Nanobody substitutions against a tetratricopeptide repeat protein

The target was a tetratricopeptide repeat protein from Gammaproteobacteria.

Target sequence: MLDASEHLHLAIHASQNGDHHAALNYLNMALEQEPNHAGARYFRAAEHAELGLLERAHTGMTEALELEPGMDIARFQLGLLSLQLSKTDDARHAFDVLQNTTQETSLREFSGAYLALLDENTQQAIVKLTQGLSDCPNVALKADMNRVLASLSDTLPDMNGGIIAEPAVFLGAYRDTFETP

Starting nanobody, numbered sequentially rather than by an antibody scheme: QVQLVESGGGLVQAGGSLRLSCAASGRIFGIDSMGWYRQAPGKQRELVAAINSFGGTIYGDFVKGRFTISRGNAKNTVYLQMNSLSVEDTAVYYCAARRTLNVDAMRQVDEKALYWGQGTQVTVSS

Modelled complex:
Amino acid sequence: MLDASEHLHLAIHASQNGDHHAALNYLNMALEQEPNHAGARYFRAAEHAELGLLERAHTGMTEALELEPGMDIARFQLGLLSLQLSKTDDARHAFDVLQNTTQETSLREFSGAYLALLDENTQQAIVKLTQGLSDCPNVALKADMNRVLASLSDTLPDMNGGIIAEPAVFLGAYRDTFETP
Amino acid sequence: QVQLVESGGGLVQAGGSLRLSCAASGRIFGIDSMGWYRQAPGKQRELVAAINSFGGTIYGDFVKGRFTISRGNAKNTVYLQMNSLSVEDTAVYYCAARRTLNVDAMRQVDEKALYWGQGTQVTVSS
């Protein structure tokens, strides 16, 4: 009988191959064995988001962060998901927590940029995006934040990153790139 | 400067459907929220629906699930699908944009903050 960690690894593999229903099955099995596994709740929320079940994803992401408040990438993704759900107060809260608590300099600046955008302070957002991009180690996050910055300046508006728009296709992508190596 | 061009208005019988389109020309920034407003004769302009750059939506209370706002693939076009139309929906419908991620700000009809289209007439006959 596989344990919760083994089910979680199978879920991540299934998700990377695009099999989001298999991923959810494995995540449900993991959570039957360890209901309070924050990582498994986070990945299940990410799979719900991939399938368009955005309210369910928001609930699951919030619950994961209650169990493990230090998952900074997950909190940033919760902020983005909250914008997609028109939950503006939740988005502000997520970014405010990050701006005040994260040890990741680029993530602090990007969170501050989103707070500025929510207050319609485009100039401050440009400053913070530029600062965060200068040494951002997360390739996927950097690419997305460059699109935001481009959308705020007098550059060509193709693929406007302000549409950052779209929450990541796989919400764990930032985490794997940033946290794994 | 943004220019907004509405299309799809016209005459429709009660119970019918209409789909409005709004294309933005000029520079659209990826953080802009866009929306639809309406103004019936003798009434103030009111929010119908708005959508932010993330796809988050809000609706005016009178919509009651009958209308759906969506954004096109190029993100510079918004649509308003209007179903179950009634005579009370007769109005000029305006497309508008505001430089904000906060879709709730679209509830305020602020002439200085919003870029407006010319409007399209929707007339619902009984």

All structures and changes in binding were computed, not observed in experiments.

The first candidate made the substitution N52V in the binder's CDR2, where N52 hydrogen-bonded to the backbone of target L83. By the model, it was far less likely to bind than the starting design, which remained the baseline. No reliable complex emerged. Valine's side chain cannot form that hydrogen bond, which may have mattered in this sequence.

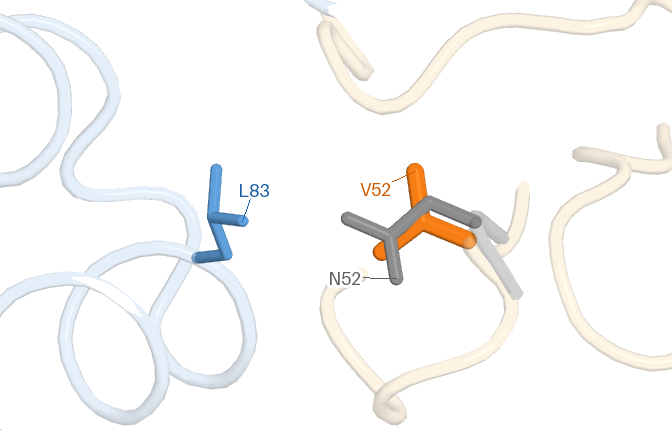
N52V beside target L83, with the old side chain gray, the new one orange and the target blue. These views use one predicted model apiece and draw its polar contacts as dashes; only those that persist from model to model count as bonds in the text.

Next came A105R in CDR3, at an alanine that only grazed target E120. It underperformed in silico and was dropped. R105 did form a salt bridge with E120, so the contacts did not explain the loss.

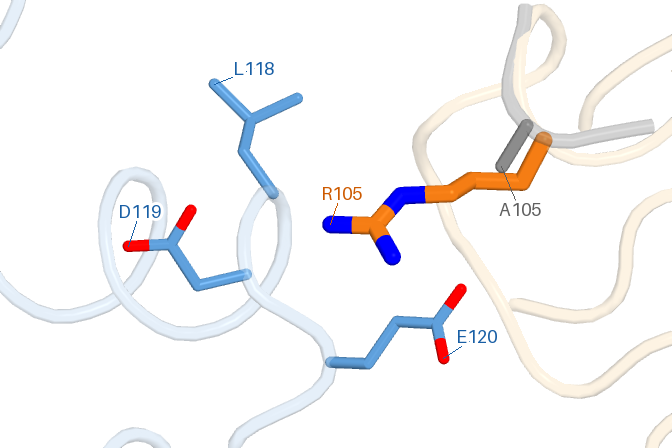
A105R with target L118, D119 and E120.

L101I altered a CDR3 leucine that rested against target Y114 and L117. The substitution was predicted to boost binding and entered the baseline. I101 kept both partners and added target L118. Binder N102 moved from target T88 to L118, while binder I31 lost touch with L117. Isoleucine branches closer to the backbone, a shape that probably suited this hydrophobic stretch of helix better.

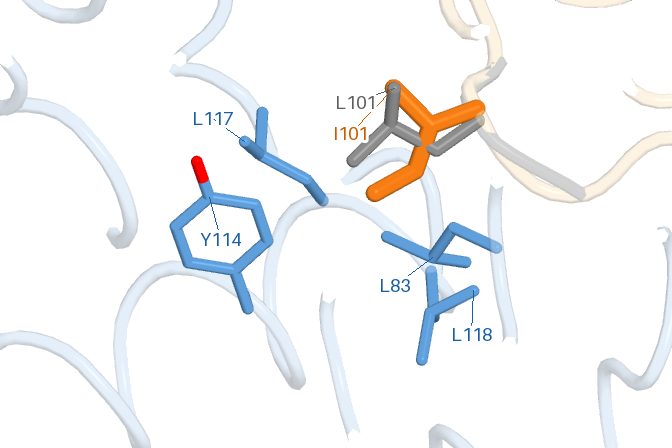
L101I among target L83, Y114, L117 and L118.

On that baseline, S53R replaced a CDR2 serine that lightly brushed target I164. Predicted binding fell sharply, and the serine stayed. The model could not place the nanobody with confidence, leaving the cause unclear.

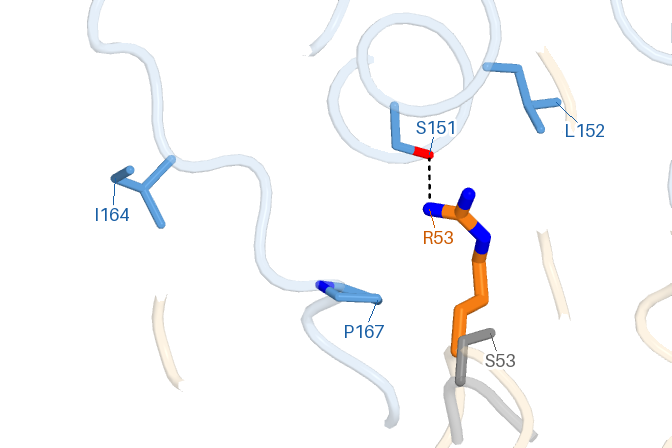
S53R near target S151, L152 and I164.

N52Q lengthened by one carbon the binder amide that bonded to the backbone of target L83. This candidate greatly underperformed the baseline in silico and was set aside. It had no dependable pose, so keeping an amide was apparently not enough in these surroundings.

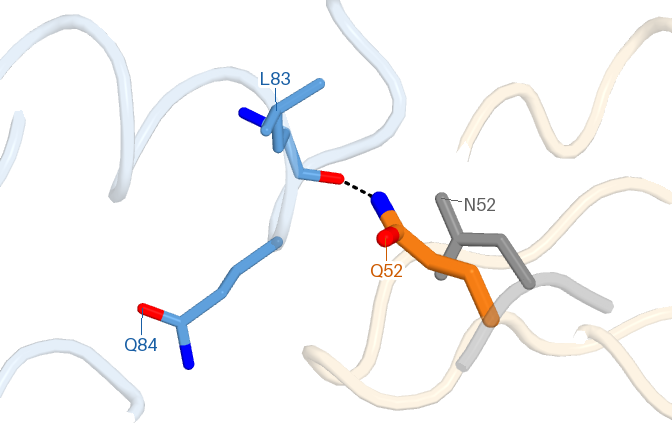
N52Q beside target L83 and Q84.

The next candidate combined D32N in CDR1, S53R in CDR2, and N102D and Q108N in CDR3. Binder D32 and Q108 had no steady partners, S53 grazed target I164, and N102 lay against target L118. Together the substitutions made the nanobody more likely to bind, by the model, and all four were carried forward.

The pose shifted. N32 hydrogen-bonded to target T122, R53 bonded to the backbone of target S151 and lay along L152, and D102 touched and hydrogen-bonded to target T88. N108 still had no steady contact. Binder F29 gained target T122, Q123 and I126, whereas binder I31 left L152, and binder N52 and F54 both left L83. No single substitution could be credited. Since S53R alone had been predicted to do great harm, the arginine's effect seemed to depend on its companions.

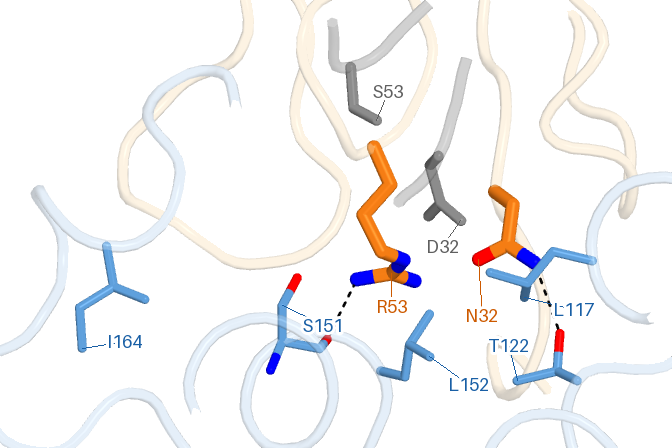
S53R and D32N with target T122, S151 and L152.

N52Q was then tried in the shifted pose, where binder N52 had no steady target contact. It outperformed the baseline in silico and was adopted. Q52 hydrogen-bonded to the backbone of target L83, and binder D102 exchanged its hydrogen bond to target T88 for a salt bridge with R92. Binder R53 lost its bond to the S151 backbone, though it bonded to that serine's side chain, and binder R99 eased away from target E120. The longer amide probably spanned a gap opened by the shift, which would explain why the same substitution had fared differently before.

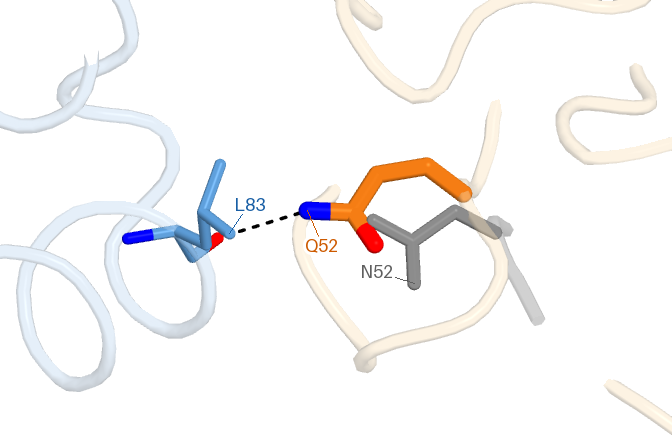
N52Q next to target L83.

T100S removed a methyl group from a CDR3 threonine that bonded to the backbones of target L117 and L118 and leaned on E120. Predicted binding was essentially unchanged, and the baseline kept T100. S100 retained the L118 bond and the E120 contact but not the L117 bond. Binder D104 gained a bond to the backbone of target T88, while binder E111 came near the like charge of E120. The methyl group appeared dispensable when a small hydroxyl side chain remained.

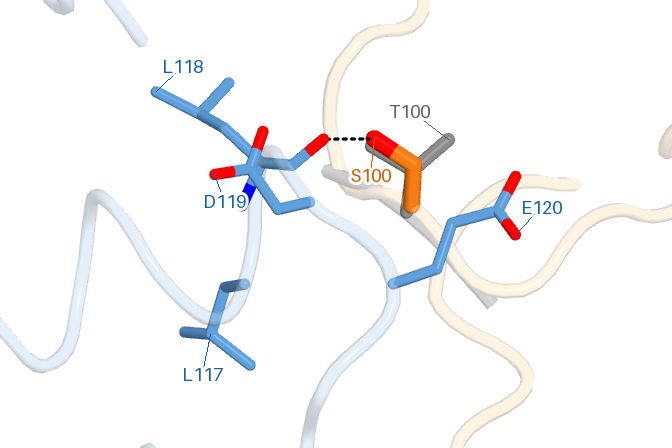
T100S with target L117, L118 and E120.

G56H added a bulky side chain at a CDR2 glycine that skimmed target L83, Q84 and S86. It was predicted to diminish binding and was not kept. The pose moved, and H56 lay against Q84, bonding to its backbone and to S86. Binder R53 and F54 gained contacts at target S151 and L152. However, binder Q52 lost its bond to L83, T57 lost its bond to S86, and F54 left target Y114. Making room for histidine may have cost more than its new contacts returned.

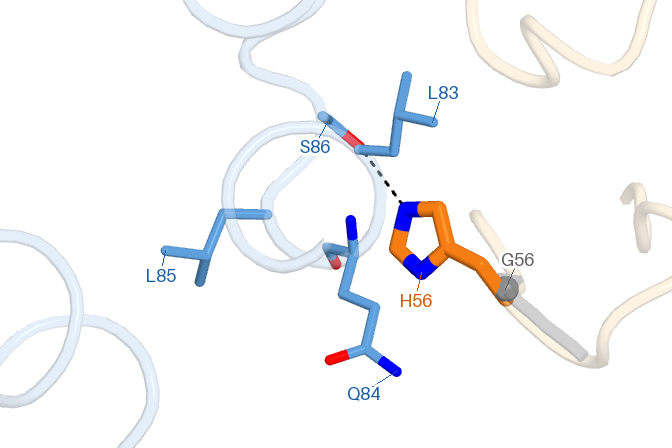
G56H near target L83, Q84 and S86, with the old binder laid onto the new pose.

Another candidate joined Q52D, T57Q, T100K and D102W. In the baseline, Q52 bonded to target L83, the T57 backbone bonded to S86, T100 engaged L117, L118 and E120, and D102 met T88 and R92. The model rated it much less likely to bind, and it was discarded without a credible pose. Losing the R92 salt bridge or crowding CDR3 could have contributed, but the effects could not be separated.

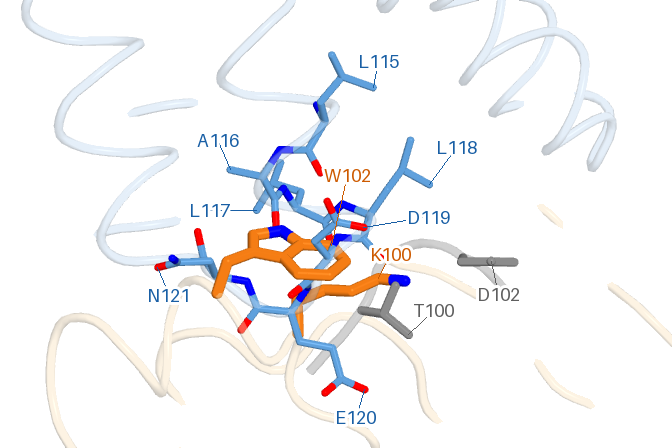
D102W and T100K overlaid on the baseline pose, near target L117, L118 and E120.

F29N, R53K, G56S and R98Y were made together. Binder F29 had rested on target T122 and I126, R53 had engaged S151 and L152, G56 had skimmed the region around Q84, and R98 had formed a salt bridge with E120. A large loss of binding was predicted, so the baseline stood. No arrangement of the complex was convincing. The set removed both an aromatic contact and a charge pair, either of which might have mattered.

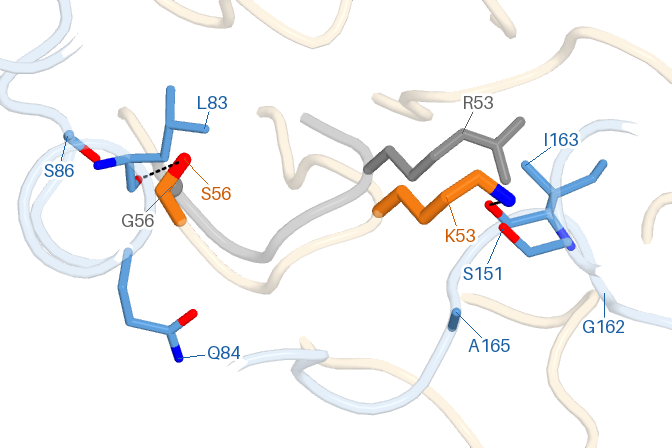
R53K and G56S with target L83, Q84, S86 and S151.

I101E put an acid where the binder's isoleucine nestled among target L83, L117 and L118 and shared a backbone hydrogen bond with L117. The candidate underperformed by a wide margin in silico, and I101 stayed. Its placement was uncertain, but burying a charge among leucines was probably costly at a site that had accepted both leucine and isoleucine.

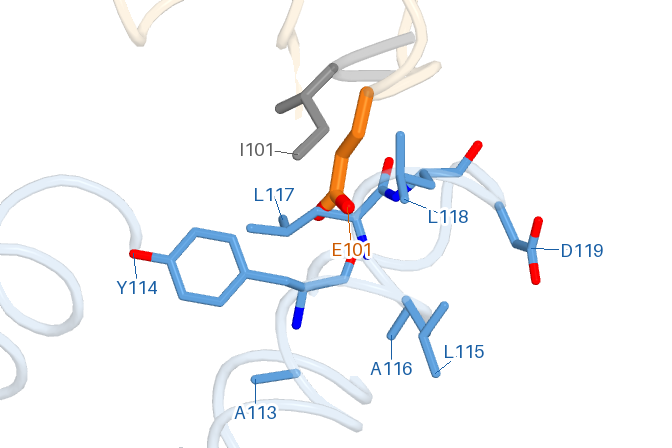
I101E overlaid on the baseline pose, beside target Y114, L117 and L118.

N32H, Q52Y, R98E and R99G spanned all three binder loops. N32 had bonded to target T122, Q52 to L83, and R98 had paired with E120, while R99 only brushed L117, E120 and T122. The combination was predicted to diminish binding severely and was dropped. It gave no trustworthy pose. Reversing the charge opposite E120 was one plausible cause, as were the larger rings and a more flexible CDR3.

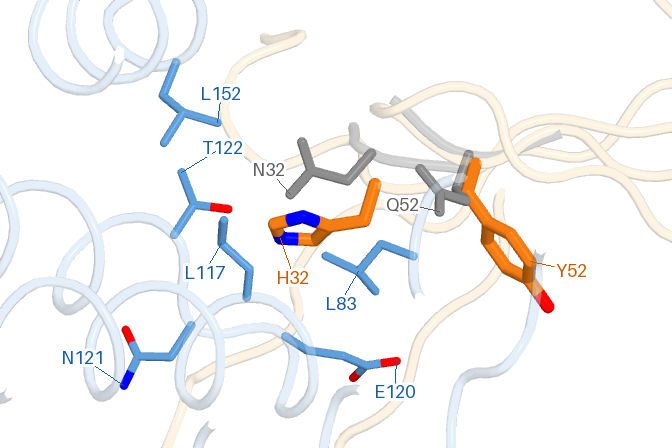
N32H and Q52Y overlaid on the baseline pose, with target L83, L117 and T122.

T100Y placed an aromatic ring at the binder threonine that bonded to the backbones of target L117 and L118 and touched E120. Binding became far less likely, by the model, and T100 was retained. The complex could not be modelled reliably. Given that serine had been tolerated, tyrosine was probably too large to sit so close to the target backbone.

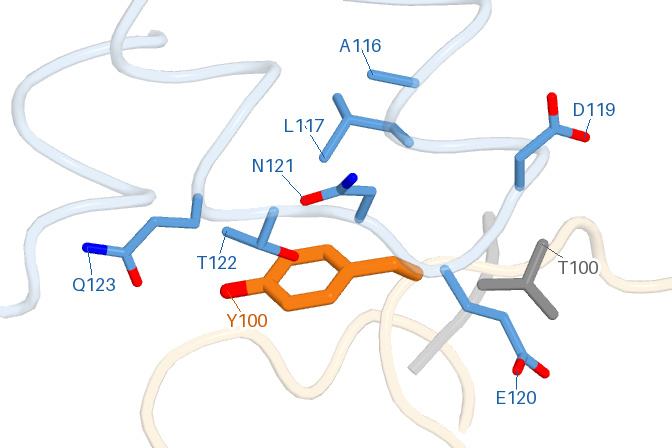
T100Y overlaid on the baseline pose, near target L117, E120 and T122.

R53V shortened the binder side chain that hydrogen-bonded to target S151 and lay along L152. In silico it fell far below the baseline and was rejected. V53 made no steady target contact, although binder D102 regained its bond to target T88. This single substitution suggested that arginine's reach and hydrogen bonding had become important in this sequence.

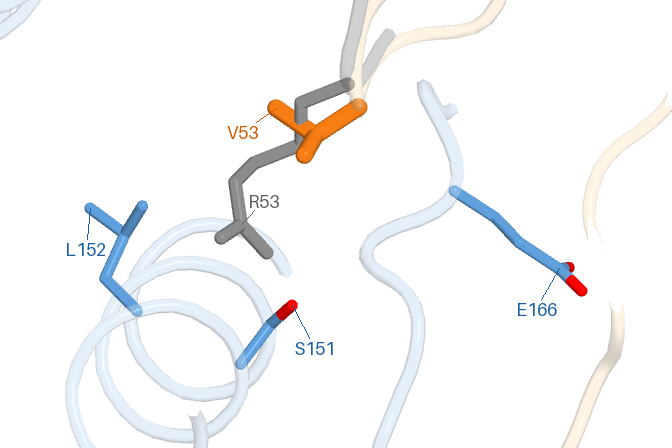
R53V with target S151, L152 and E166.

A further candidate combined the reversions R53S, I101L and D102N with A105R. Binder R53 had contacted target S151 and L152, I101 had met L83, L117 and L118, D102 had engaged T88 and R92, and A105 had no steady partner. It strongly underperformed in silico, leaving the baseline in place. No firm pose was found. Undoing three adopted substitutions at once plausibly weakened several patches, though A105R could also have contributed.

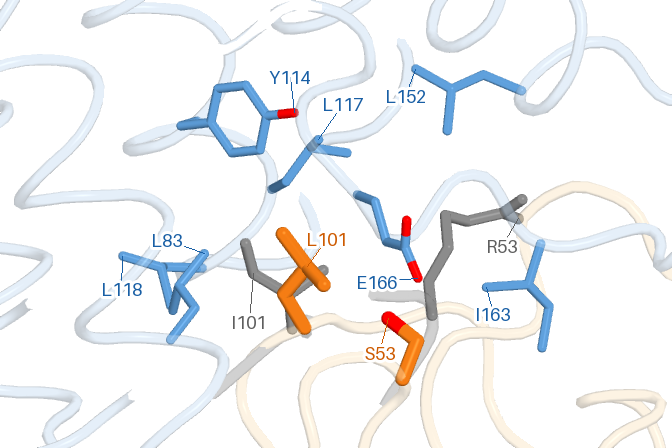
I101L and R53S with target L83, L117, L118 and L152.

The best design overall carried D32N, N52Q, S53R, L101I, N102D and Q108N. By the model, it was far more likely to bind than the starting nanobody, and its interface was predicted with confidence.

Final sequence: QVQLVESGGGLVQAGGSLRLSCAASGRIFGINSMGWYRQAPGKQRELVAAIQRFGGTIYGDFVKGRFTISRGNAKNTVYLQMNSLSVEDTAVYYCAARRTIDVDAMRNVDEKALYWGQGTQVTVSS

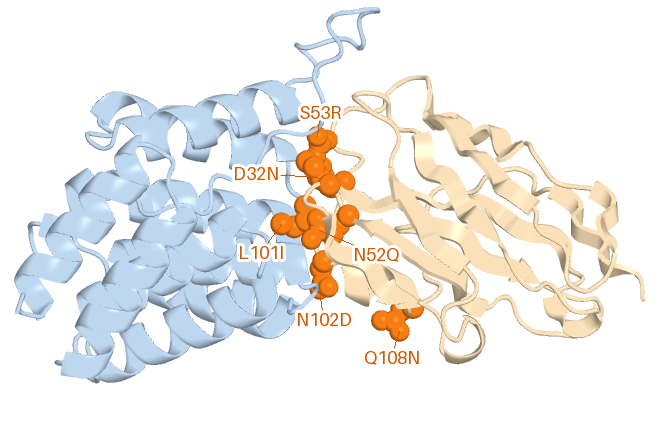
The final complex, with the target pale blue, the binder pale orange and the substituted side chains as orange spheres.

The predictions favored a CDR3 with hydrophobic isoleucine at 101 against target L83, L117 and L118, and a small hydroxyl residue, threonine or serine, at 100. In the favored design, these were flanked by charge pairs from binder R98 to target E120 and from binder D102 to target R92, neither tested alone. CDR2 did best with long polar side chains, Q52 reaching the target L83 backbone and R53 reaching S151 and L152, but only alongside the other adopted substitutions. Binder F54 covered target Y114, L117 and V148, binder F29 covered T122 and I126, and binder N32 and the T57 backbone bonded to T122 and S86, respectively. The predictions argued against an acid at binder position 101, a large ring at 100 or 56, valine at 52 or 53, and arginine at 105.